# Designing a minibinder against an exposed strand of a bacterial translation initiation inhibitor

## The site

The edge of a β-strand poses a particular chemical problem. Its backbone amides and carbonyls are already satisfied by water, so a binder must replace that water with well-aligned hydrogen bonds while accommodating the side chains on either face. The target here, a bacterial translation initiation inhibitor, presents such an edge to a 94-residue minibinder. All structures described are computed models, and all binding outcomes are predictions drawn from them rather than measurements.

Target sequence: MGIPTFMMFDAAPDACAPYSHVVESDGWLWITGQMPNYPDDHAKPLPDGIEAQTRNVMHNLEIVLGELGIGFGNVVQTRAFLTEFKRDYESFNGVYKSYFEPGKLPARTCIGVTALALDALVEVDFVARRP

Starting binder sequence: RNLDDLSAAELQRLIQDIIRRAMEDFRRRNPDRLDPDEDDLRDFADRFERAGFEAGSDSDEGIVIVGYTQRGRRRVLIIEIRRGRVLVFTRPLR

This is the structural model for those sequences.
């Protein structure tokens, strides 16, 4: 049984809440949910609209994946949380799917929620597997 | 041996394998103790050095420091074992 490691990366957005960026056990990687904030300027307002916010979320996840030495192709599960589910679901999907190879989409839960931090429209987390 | 030949995925796997084996050996030798002492931290660092990393330990801070390059960028890995947990902090060097 593997000993979990709790990882933080200076390149990823700062943890302003009690969490690790990644927890690893036995090659499995639980990657903290990312919001559409900017990694180099946490005071910068979020961009307008679901498409720009989704791109920011996926960029922040890409930073974490890069620190782990892996990519989107190593993601096995995602959870997506939308505050305006009915309005934004199709536009979110359009941007979201562009980051994955066709035929290699991760398992997913995508749901509507009441609110997210920073008044974000979207948050996404990953479970990944080292190759 | 030559870390420059490893992909990023291979490099990160090697790092985690070294941590895992060092902790397994430490716990086997010390079933009643949660945290490594100076000699244990030196052993952790030596394992990284044998694999080709630049590494060292600081017993006063209770950490192992590992330097490596991934995709052309220098990074520093700070490993702390505290209350039986392994905490890893990665930062760019420069």
């Amino acid at each position: 049984m593997g000993i979990p490691t709790f990882m933080m990366f200076d390149a990823a957005p700062d943890a302003c809440a009690p969490y690790s960026h990644v927890v690893e056990s036995d090659g499995w990687l639980w990657i903290t949910g990312q919001m559409p904030n900017y990694p180099d300027d946490h005071a910068k307002p979020l961009p307008d609209g679901i498409e720009a916010q989704t791109r920011n979320v996926m960029h922040n996840l890409e930073i974490v994946l890069g620190e782990l030495g892996i990519g989107f192709g190593n993601v096995v599960q995602t959870r997506a949380f939308l505050t305006e589910f009915k309005r934004d679901y199709e536009s979110f999907n359009g941007v979201y799917k562009s980051y994955f190879e066709p035929g290699k989409l991760p398992a997913r839960t995508c749901i509507g929620v009441t609110a997210l931090a920073l008044d974000a429209l979207v948050e996404v987390d990953f479970v990944a597997r080292r190759p | 041996r030559n870390l420059d030949d490893l992909s990023a995925a291979e490099l990160q796997r090697l790092i985690q394998d070294i941590i895992r084996r060092a902790m397994e050996d430490f716990r086997r030798r010390n079933p009643d103790r949660l945290d490594p002492d100076e000699d244990d931290l030196r052993d952790f660092a030596d394992r990284f050095e044998r694999a080709g990393f630049e590494a060292g330990s600081d017993s006063d801070e209770g950490i192992v420091i590992v330097g490596y390059t991934q995709r052309g960028r220098r990074r520093v890995l700070i490993i702390e074992i505290r209350r039986g947990r392994v905490l890893v902090f990665t930062r760019p060097l420069r």

In the starting model, Val86, Val88 and Thr90 of the binder's fourth strand pair with the backbone of target Phe6, Met8 and Asp10. The binder's first helix meets target Ile3, Thr5, Glu24, Leu68, Gly69 and the terminal Pro131. Its second and third strands reach target Gly66 and Glu67, near the end of a helix. Each variant is made from the running best, initially the starting design, and every substitution is in the binder.

## The paired strand and its surroundings

The first variant is Q16I+R75N+T90Q. Binder Gln16 hydrogen-bonds to target Thr5 and rests against Glu24, binder Arg75 forms a salt bridge with target Glu67, and binder Thr90 lies against target Phe9. The prediction for this combination is a much worse binder. No reliable bound arrangement emerges, and with separate regions altered together, the loss cannot be assigned to any one substitution.

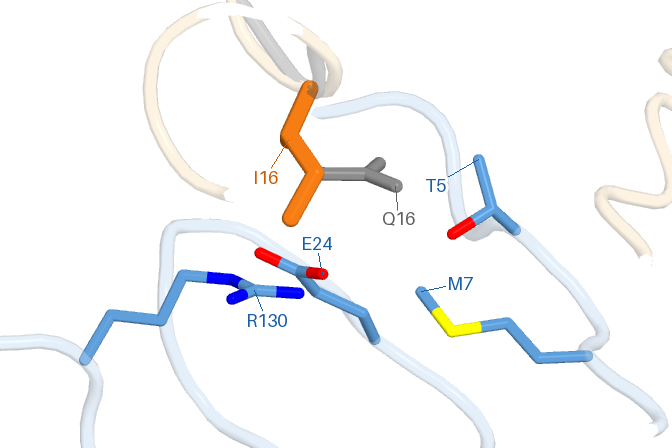
Q16I laid onto the earlier design's pose, with the old side chain in gray, the new one in orange, and target Thr5, Met7, Glu24 and Arg130 in blue. Each close-up shows one of several predicted models, with close polar atoms joined by dashes; the discussion ignores those that don't recur across predictions.

R71N replaces a loop arginine that only grazes target Gly66 and Gly69. When placed in the running best, it leaves predicted binding about where it was, and it is not kept. Asn71 makes no persistent contact, and the hydrogen bond from binder Gln16 to target Thr5 disappears, suggesting that neither this bond nor the arginine contributes much here.

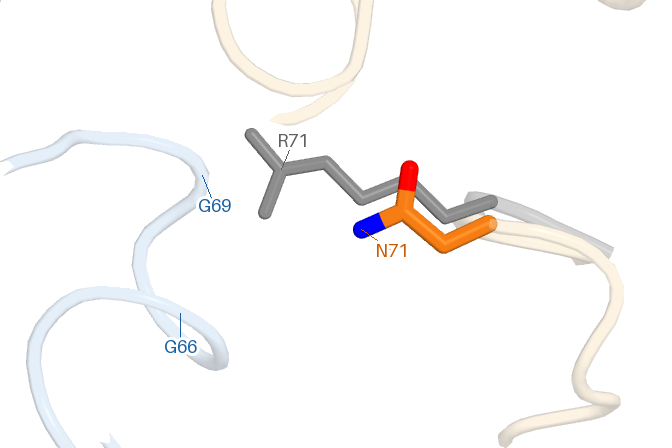
R71N beside target Gly66 and Gly69.

F89D removes a fourth-strand aromatic ring that lies against target Met8. Its predicted effect is to weaken binding greatly. The complex can no longer be modelled with confidence. Plausibly, aspartate is too short to cover the methionine and brings a negative charge too close to target Asp10.

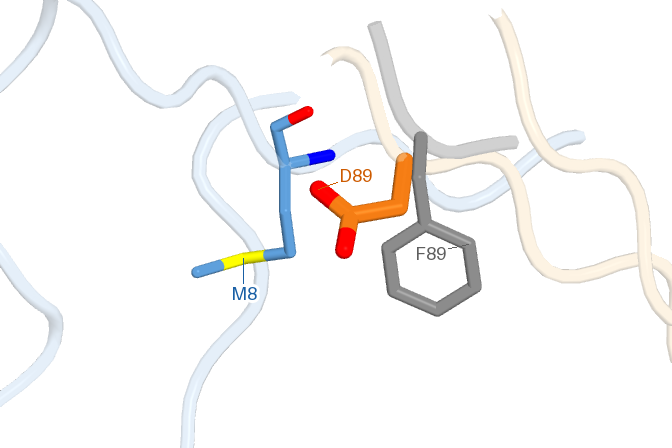
F89D shown with target Met8.

R13E reverses the charge of a first-helix residue that hydrogen-bonds to the backbone of target Pro131. Carrying it, the binder is expected to be far weaker than the running best. No dependable placement is found. Glutamate cannot donate the original hydrogen bond, and it may also be repelled by the carboxylate ending the modelled target chain.

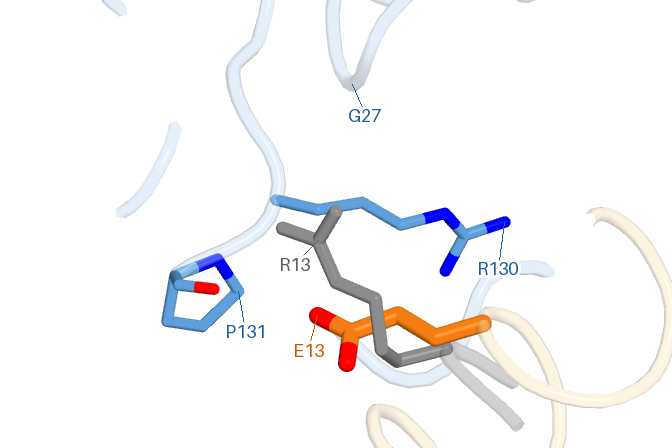
R13E with target Gly27, Arg130 and Pro131.

R71E+R75Y+T90V alters the loop residue skirting target Gly66 and Gly69, the salt-bridge partner of target Glu67, and the paired-strand residue beside target Phe9. With these substitutions, the modelled binder appears to bind much less tightly. It has no well-defined position on the target, so there are no contacts to reveal which change is responsible.

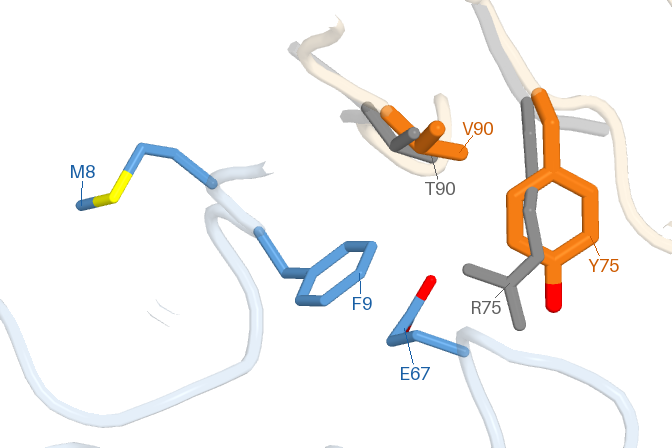
T90V and R75Y laid onto the earlier design's pose, near target Met8, Phe9 and Glu67.

L87Y enlarges a fourth-strand side chain that sits against target Phe6. Predicted binding by this variant resembles that of the running best, and leucine stays. Tyr87 meets the same phenylalanine, while binder Val86 loses its packing against target Thr5. The position seems to have room for a ring without profiting from one.

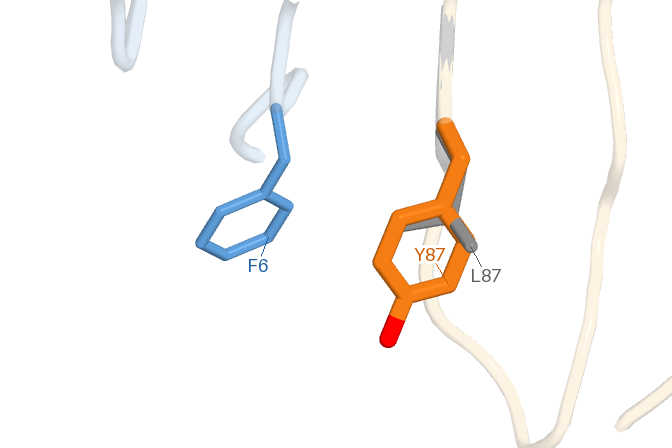
L87Y next to target Phe6.

A9S+Q16N+R27M spans the first helix. Binder Ala9 makes a backbone hydrogen bond with target Gly69 and touches Pro131, binder Gln16 meets target Thr5 and Glu24, and binder Arg27 leans on target Ile3. The computed verdict on this trio is a far poorer binder. No credible complex results, and the individual effects remain unresolved.

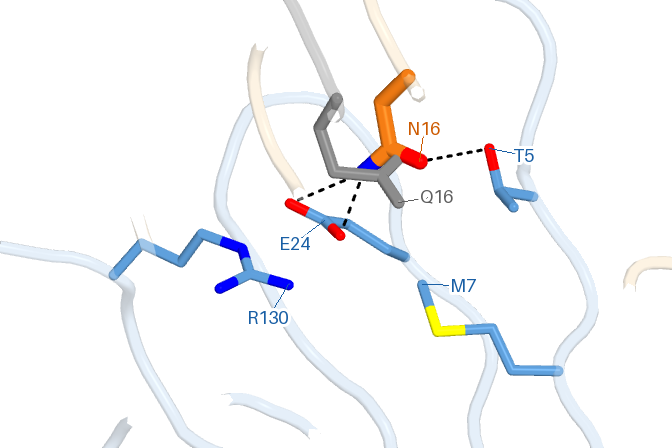
Q16N among target Thr5, Met7, Glu24 and Arg130.

V88T exchanges a methyl group for a hydroxyl in the middle of the paired strand, where the valine touches target Thr5 and forms backbone hydrogen bonds with target Phe6 and Met8. Placed in the running best, it shifts predicted binding very favorably and is carried forward. Thr88 retains the valine's contacts. Nearby, binder Phe89 gains packing against target Asp10, while binder Arg91 loses its salt bridge to that residue. These changes do not explain so large a gain. One possibility is that threonine preserves the β-branched shape that favors a strand while better matching the polar side chain of target Thr5.

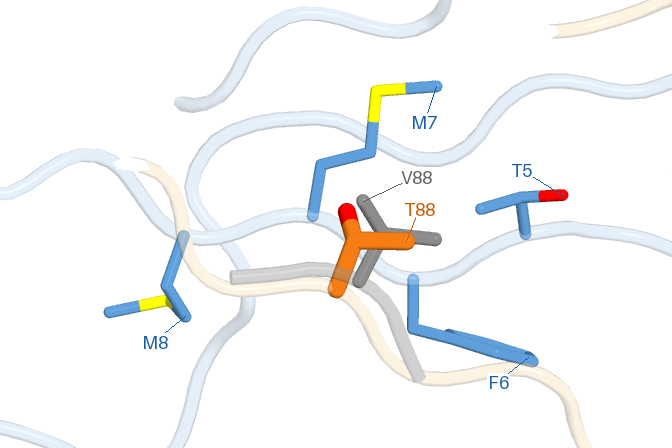
V88T opposite target Thr5, Phe6, Met7 and Met8.

F89R replaces the ring that now touches both target Met8 and Asp10. What it does to computed binding is strengthen it, and this variant becomes the running best. Arg89 keeps both contacts and adds a salt bridge to Asp10. Binder Arg91 regains its own bridge to that aspartate, although binder Pro92 loses contact with it. Read alongside F89D, this suggests that position 89 benefits from a long side chain that covers the methionine and ends in a positive charge.

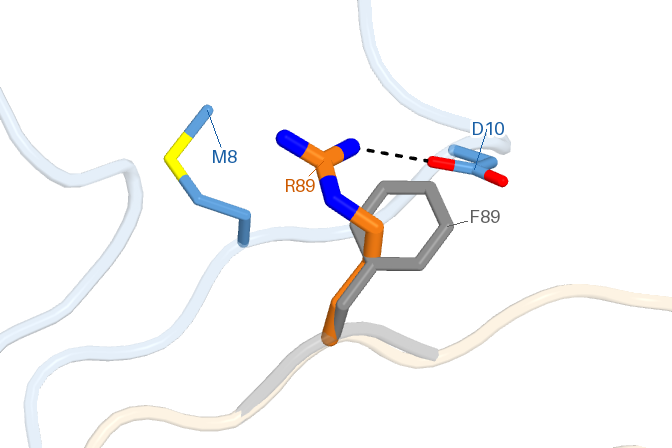
F89R with target Met8 and Asp10.

## The flanks of the paired strand

Q70N shortens a second-strand side chain that hydrogen-bonds to the backbone of target Gly66. Carrying this substitution, the binder is predicted to be much weaker than the running best. Asn70 has no lasting contact, and binder Ala8 and Ala9 lose their packing and backbone hydrogen bond, respectively, with target Gly69. Since the amide is preserved, the likely problem is reach: the shorter residue may no longer hold this region against the target.

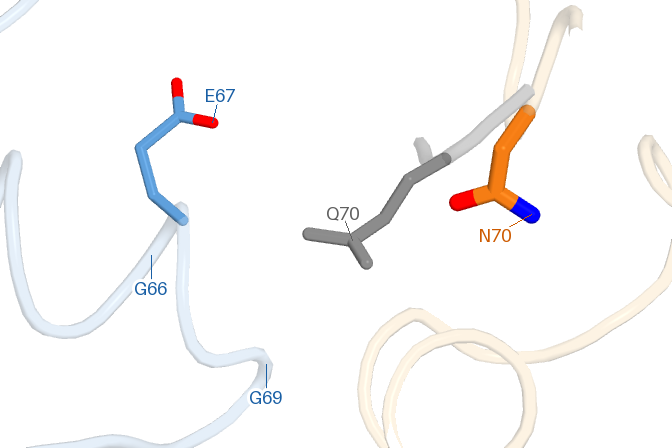
Q70N near target Gly66, Glu67 and Gly69.

Q16W puts an indole on the first helix, where the glutamine of the running best rests against target Glu24. With it, the binder appears in the model to bind less tightly. Trp16 touches target Thr5, Met7 and Arg130 instead. The wider contact may not repay the cost of fitting a rigid ring into partly polar surroundings.

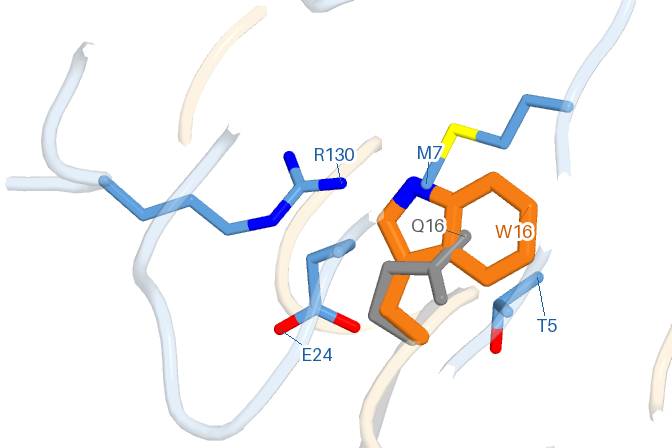
Q16W amid target Thr5, Met7, Glu24 and Arg130.

R75K changes the third-strand cation that pairs with target Glu67. Computed binding by this variant is similar to that of the running best, so arginine remains. Lys75 forms the same salt bridge, which suggests that the guanidinium group is not specifically required.

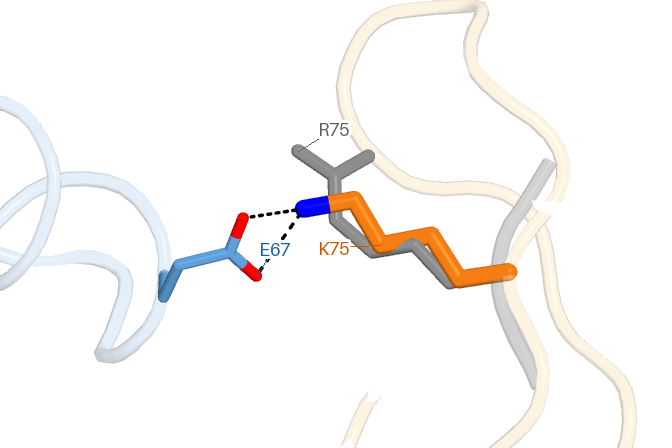
R75K beside target Glu67.

R75Y removes the charge from that same partner of target Glu67. The prediction marks this as a probably neutral change, and it is not adopted. Tyr75 lies against the glutamate and hydrogen-bonds to it, apparently compensating for the salt bridge. This points toward R71E or T90V as the source of the earlier combined loss, although the background has since changed.

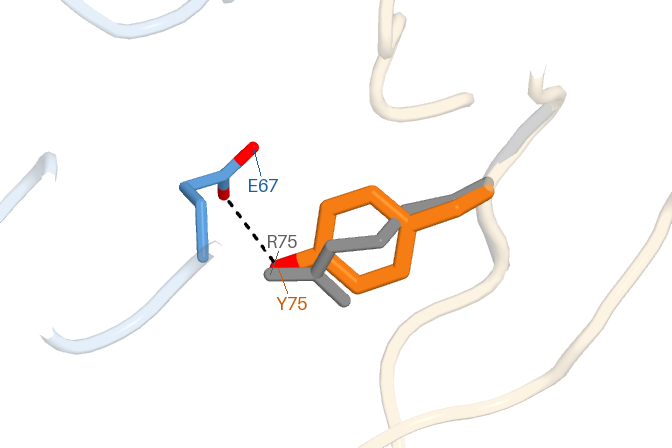
R75Y with target Glu67.

R85Y lies at the near end of the fourth strand, just before the backbone pairing, where arginine rests on target Phe6. Introduced into the running best, it shifts predicted binding unfavorably. Tyr85 keeps that contact and reaches target Pro4, and binder Pro92 again touches target Asp10. The contacts therefore do not account for the decline.

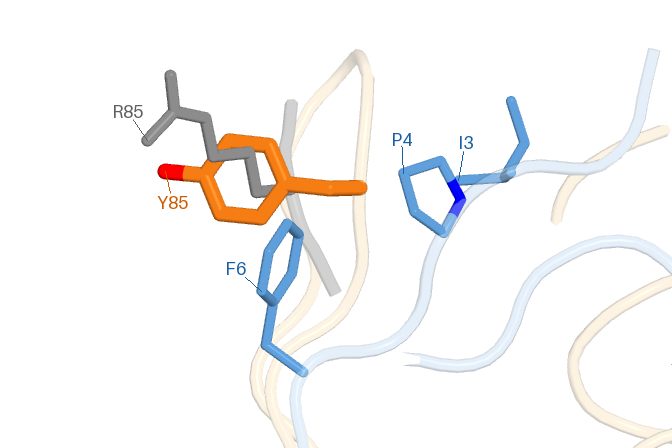
R85Y alongside target Ile3, Pro4 and Phe6.

Q16H places a small polar ring where glutamine meets target Glu24. Its expected effect on binding is to weaken it. His16 stays against the glutamate and even adds a hydrogen bond to it. As with tryptophan, a ring may fit less readily than a flexible amide, although the contacts show no obvious defect.

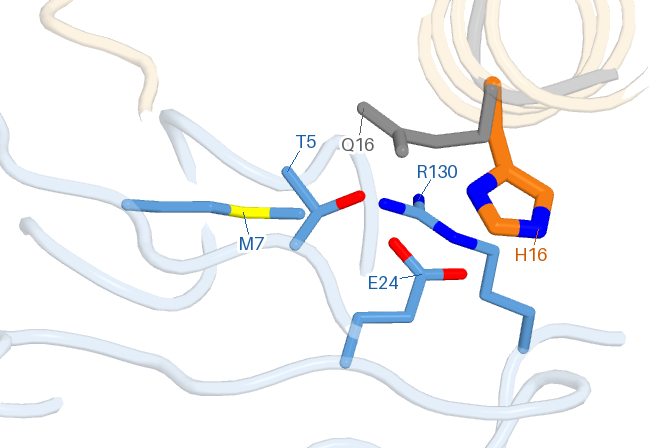
Q16H surrounded by target Thr5, Met7, Glu24 and Arg130.

R85M replaces the arginine over target Phe6 with an uncharged, flexible chain. Carrying it, the binder is predicted to be no different from the running best, which is retained. Met85 maintains the contact. Charge thus seems dispensable here, and the comparison with tyrosine suggests a preference for a slender side chain.

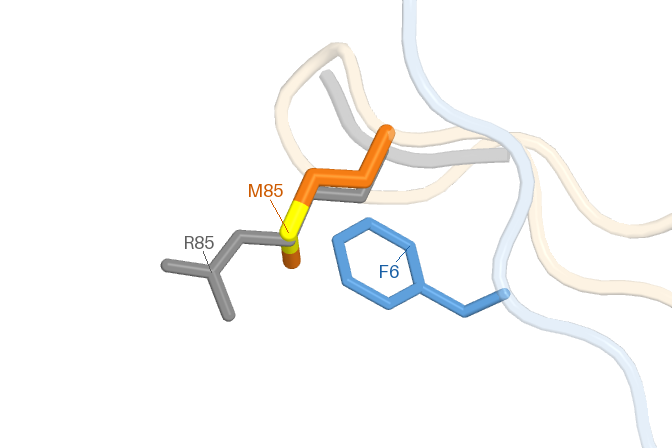
R85M against target Phe6.

## Around target Phe9, Asp10 and Gly69

T90Y enlarges the residue that pairs with the backbone of target Met8 and Asp10 and touches Phe9. With this substitution, the modelled binder appears to bind far less tightly. Tyr90 preserves those interactions and reaches target Met7. Hydrogen bonds also appear from binder Gln16 to target Thr5 and from binder Thr88 to the backbone of target Phe6. However, binder Ala8 and Ala9 release target Gly69, and binder Gln70 loses its bond to target Gly66. The bulky ring may lever the binder away from the same patch that Q70N disturbs.

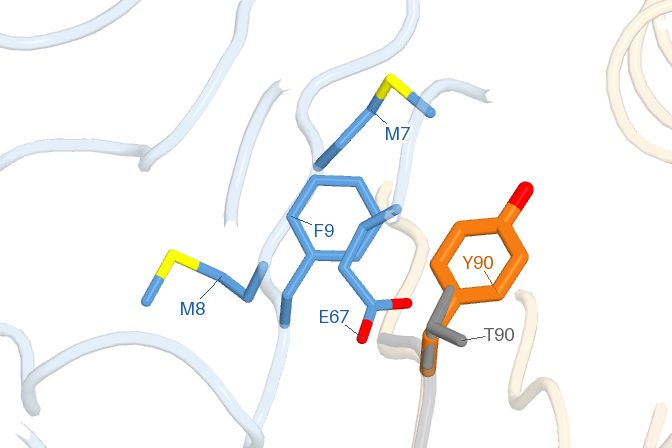
T90Y with target Met7, Met8, Phe9 and Glu67.

Q12M+Q70M+R91K alters a first-helix glutamine against target Leu68, the glutamine bonded to target Gly66, and a fourth-strand arginine bridging to target Asp10. Predicted binding by this variant surpasses that of the running best, and all three substitutions are carried forward. Met12 stays against Leu68, Met70 trades the hydrogen bond for packing against target Glu67 and Gly69, and Lys91 keeps the salt bridge. Binder Gln16 also regains its bond to target Thr5. The methionines may bury the end of the target helix more effectively while preserving glutamine's reach, but this variant isolates no single effect.

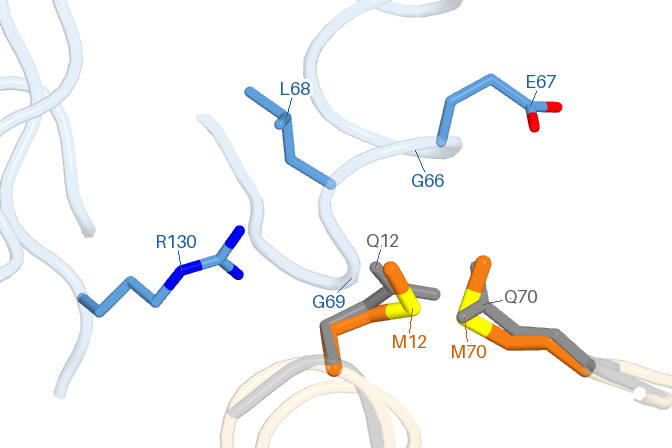
Q12M and Q70M around target Gly66, Glu67, Leu68, Gly69 and Arg130.

K91R restores arginine where lysine both touches target Asp10 and forms a salt bridge with it. The computed assessment is a probably neutral change, and lysine stays. Arg91 remains against the aspartate without the bridge, which thus seems dispensable. The preceding gain therefore more likely comes from one or both methionines.

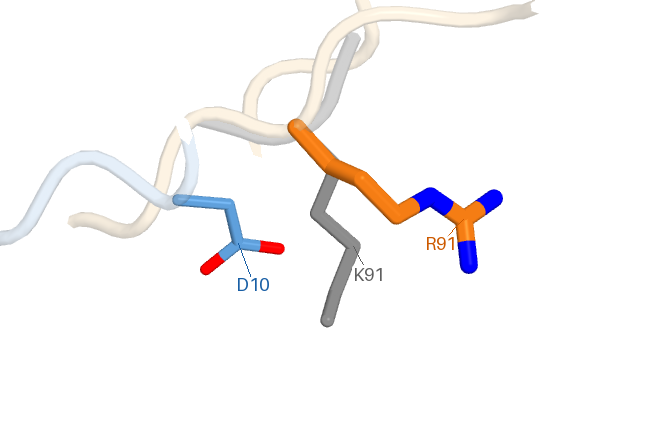
K91R next to target Asp10.

## The interface as a whole

The best design overall carries Q12M+Q70M+V88T+F89R+R91K. It is predicted to bind far better than the starting design, and its interface is modelled with confidence.

Final binder sequence: RNLDDLSAAELMRLIQDIIRRAMEDFRRRNPDRLDPDEDDLRDFADRFERAGFEAGSDSDEGIVIVGYTMRGRRRVLIIEIRRGRVLTRTKPLR

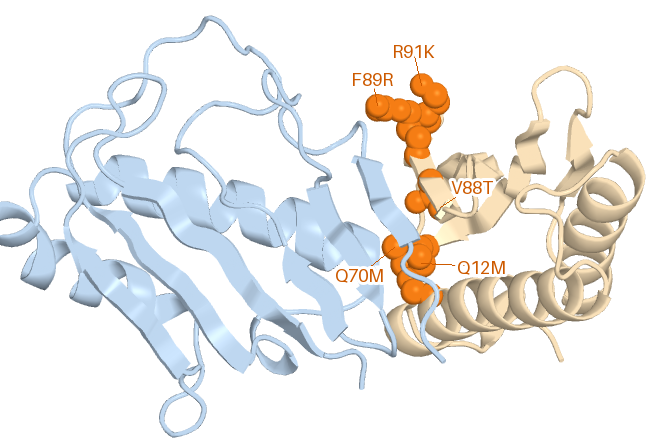
The whole final complex, with the target in pale blue, the binder in pale orange, and side chains that differ from the start as orange spheres.

The predictions favor a binder whose residues 86, 88 and 90 pair with the backbone of target Phe6, Met8 and Asp10. Threonine at 88 gives the largest predicted gain, and position 90 is best left as the compact threonine. On the other face of the strand, arginine at 89 both covers target Met8 and pairs with Asp10. Binder position 85 accepts arginine or methionine, 87 leucine or tyrosine, and 91 lysine or arginine.

The predictions also favor continued contact with the target from Gly66 to Gly69. This involves binder Ala8 and Ala9 and long side chains at binder positions 12 and 70, where methionines fare best when introduced together. Binder position 75 can engage target Glu67 through either a salt bridge or a tyrosine hydrogen bond. On the first helix, the models favor keeping Arg13 by the target's terminus and Gln16 by target Glu24.

The substitutions to avoid, on this evidence, are acidic residues at binder positions 13 and 89, a shortened side chain at 70, and aromatic rings at 16, 85 and 90. Those rings all add local interactions yet lower predicted binding, so a new contact has to be judged together with the fit of the rest of the interface.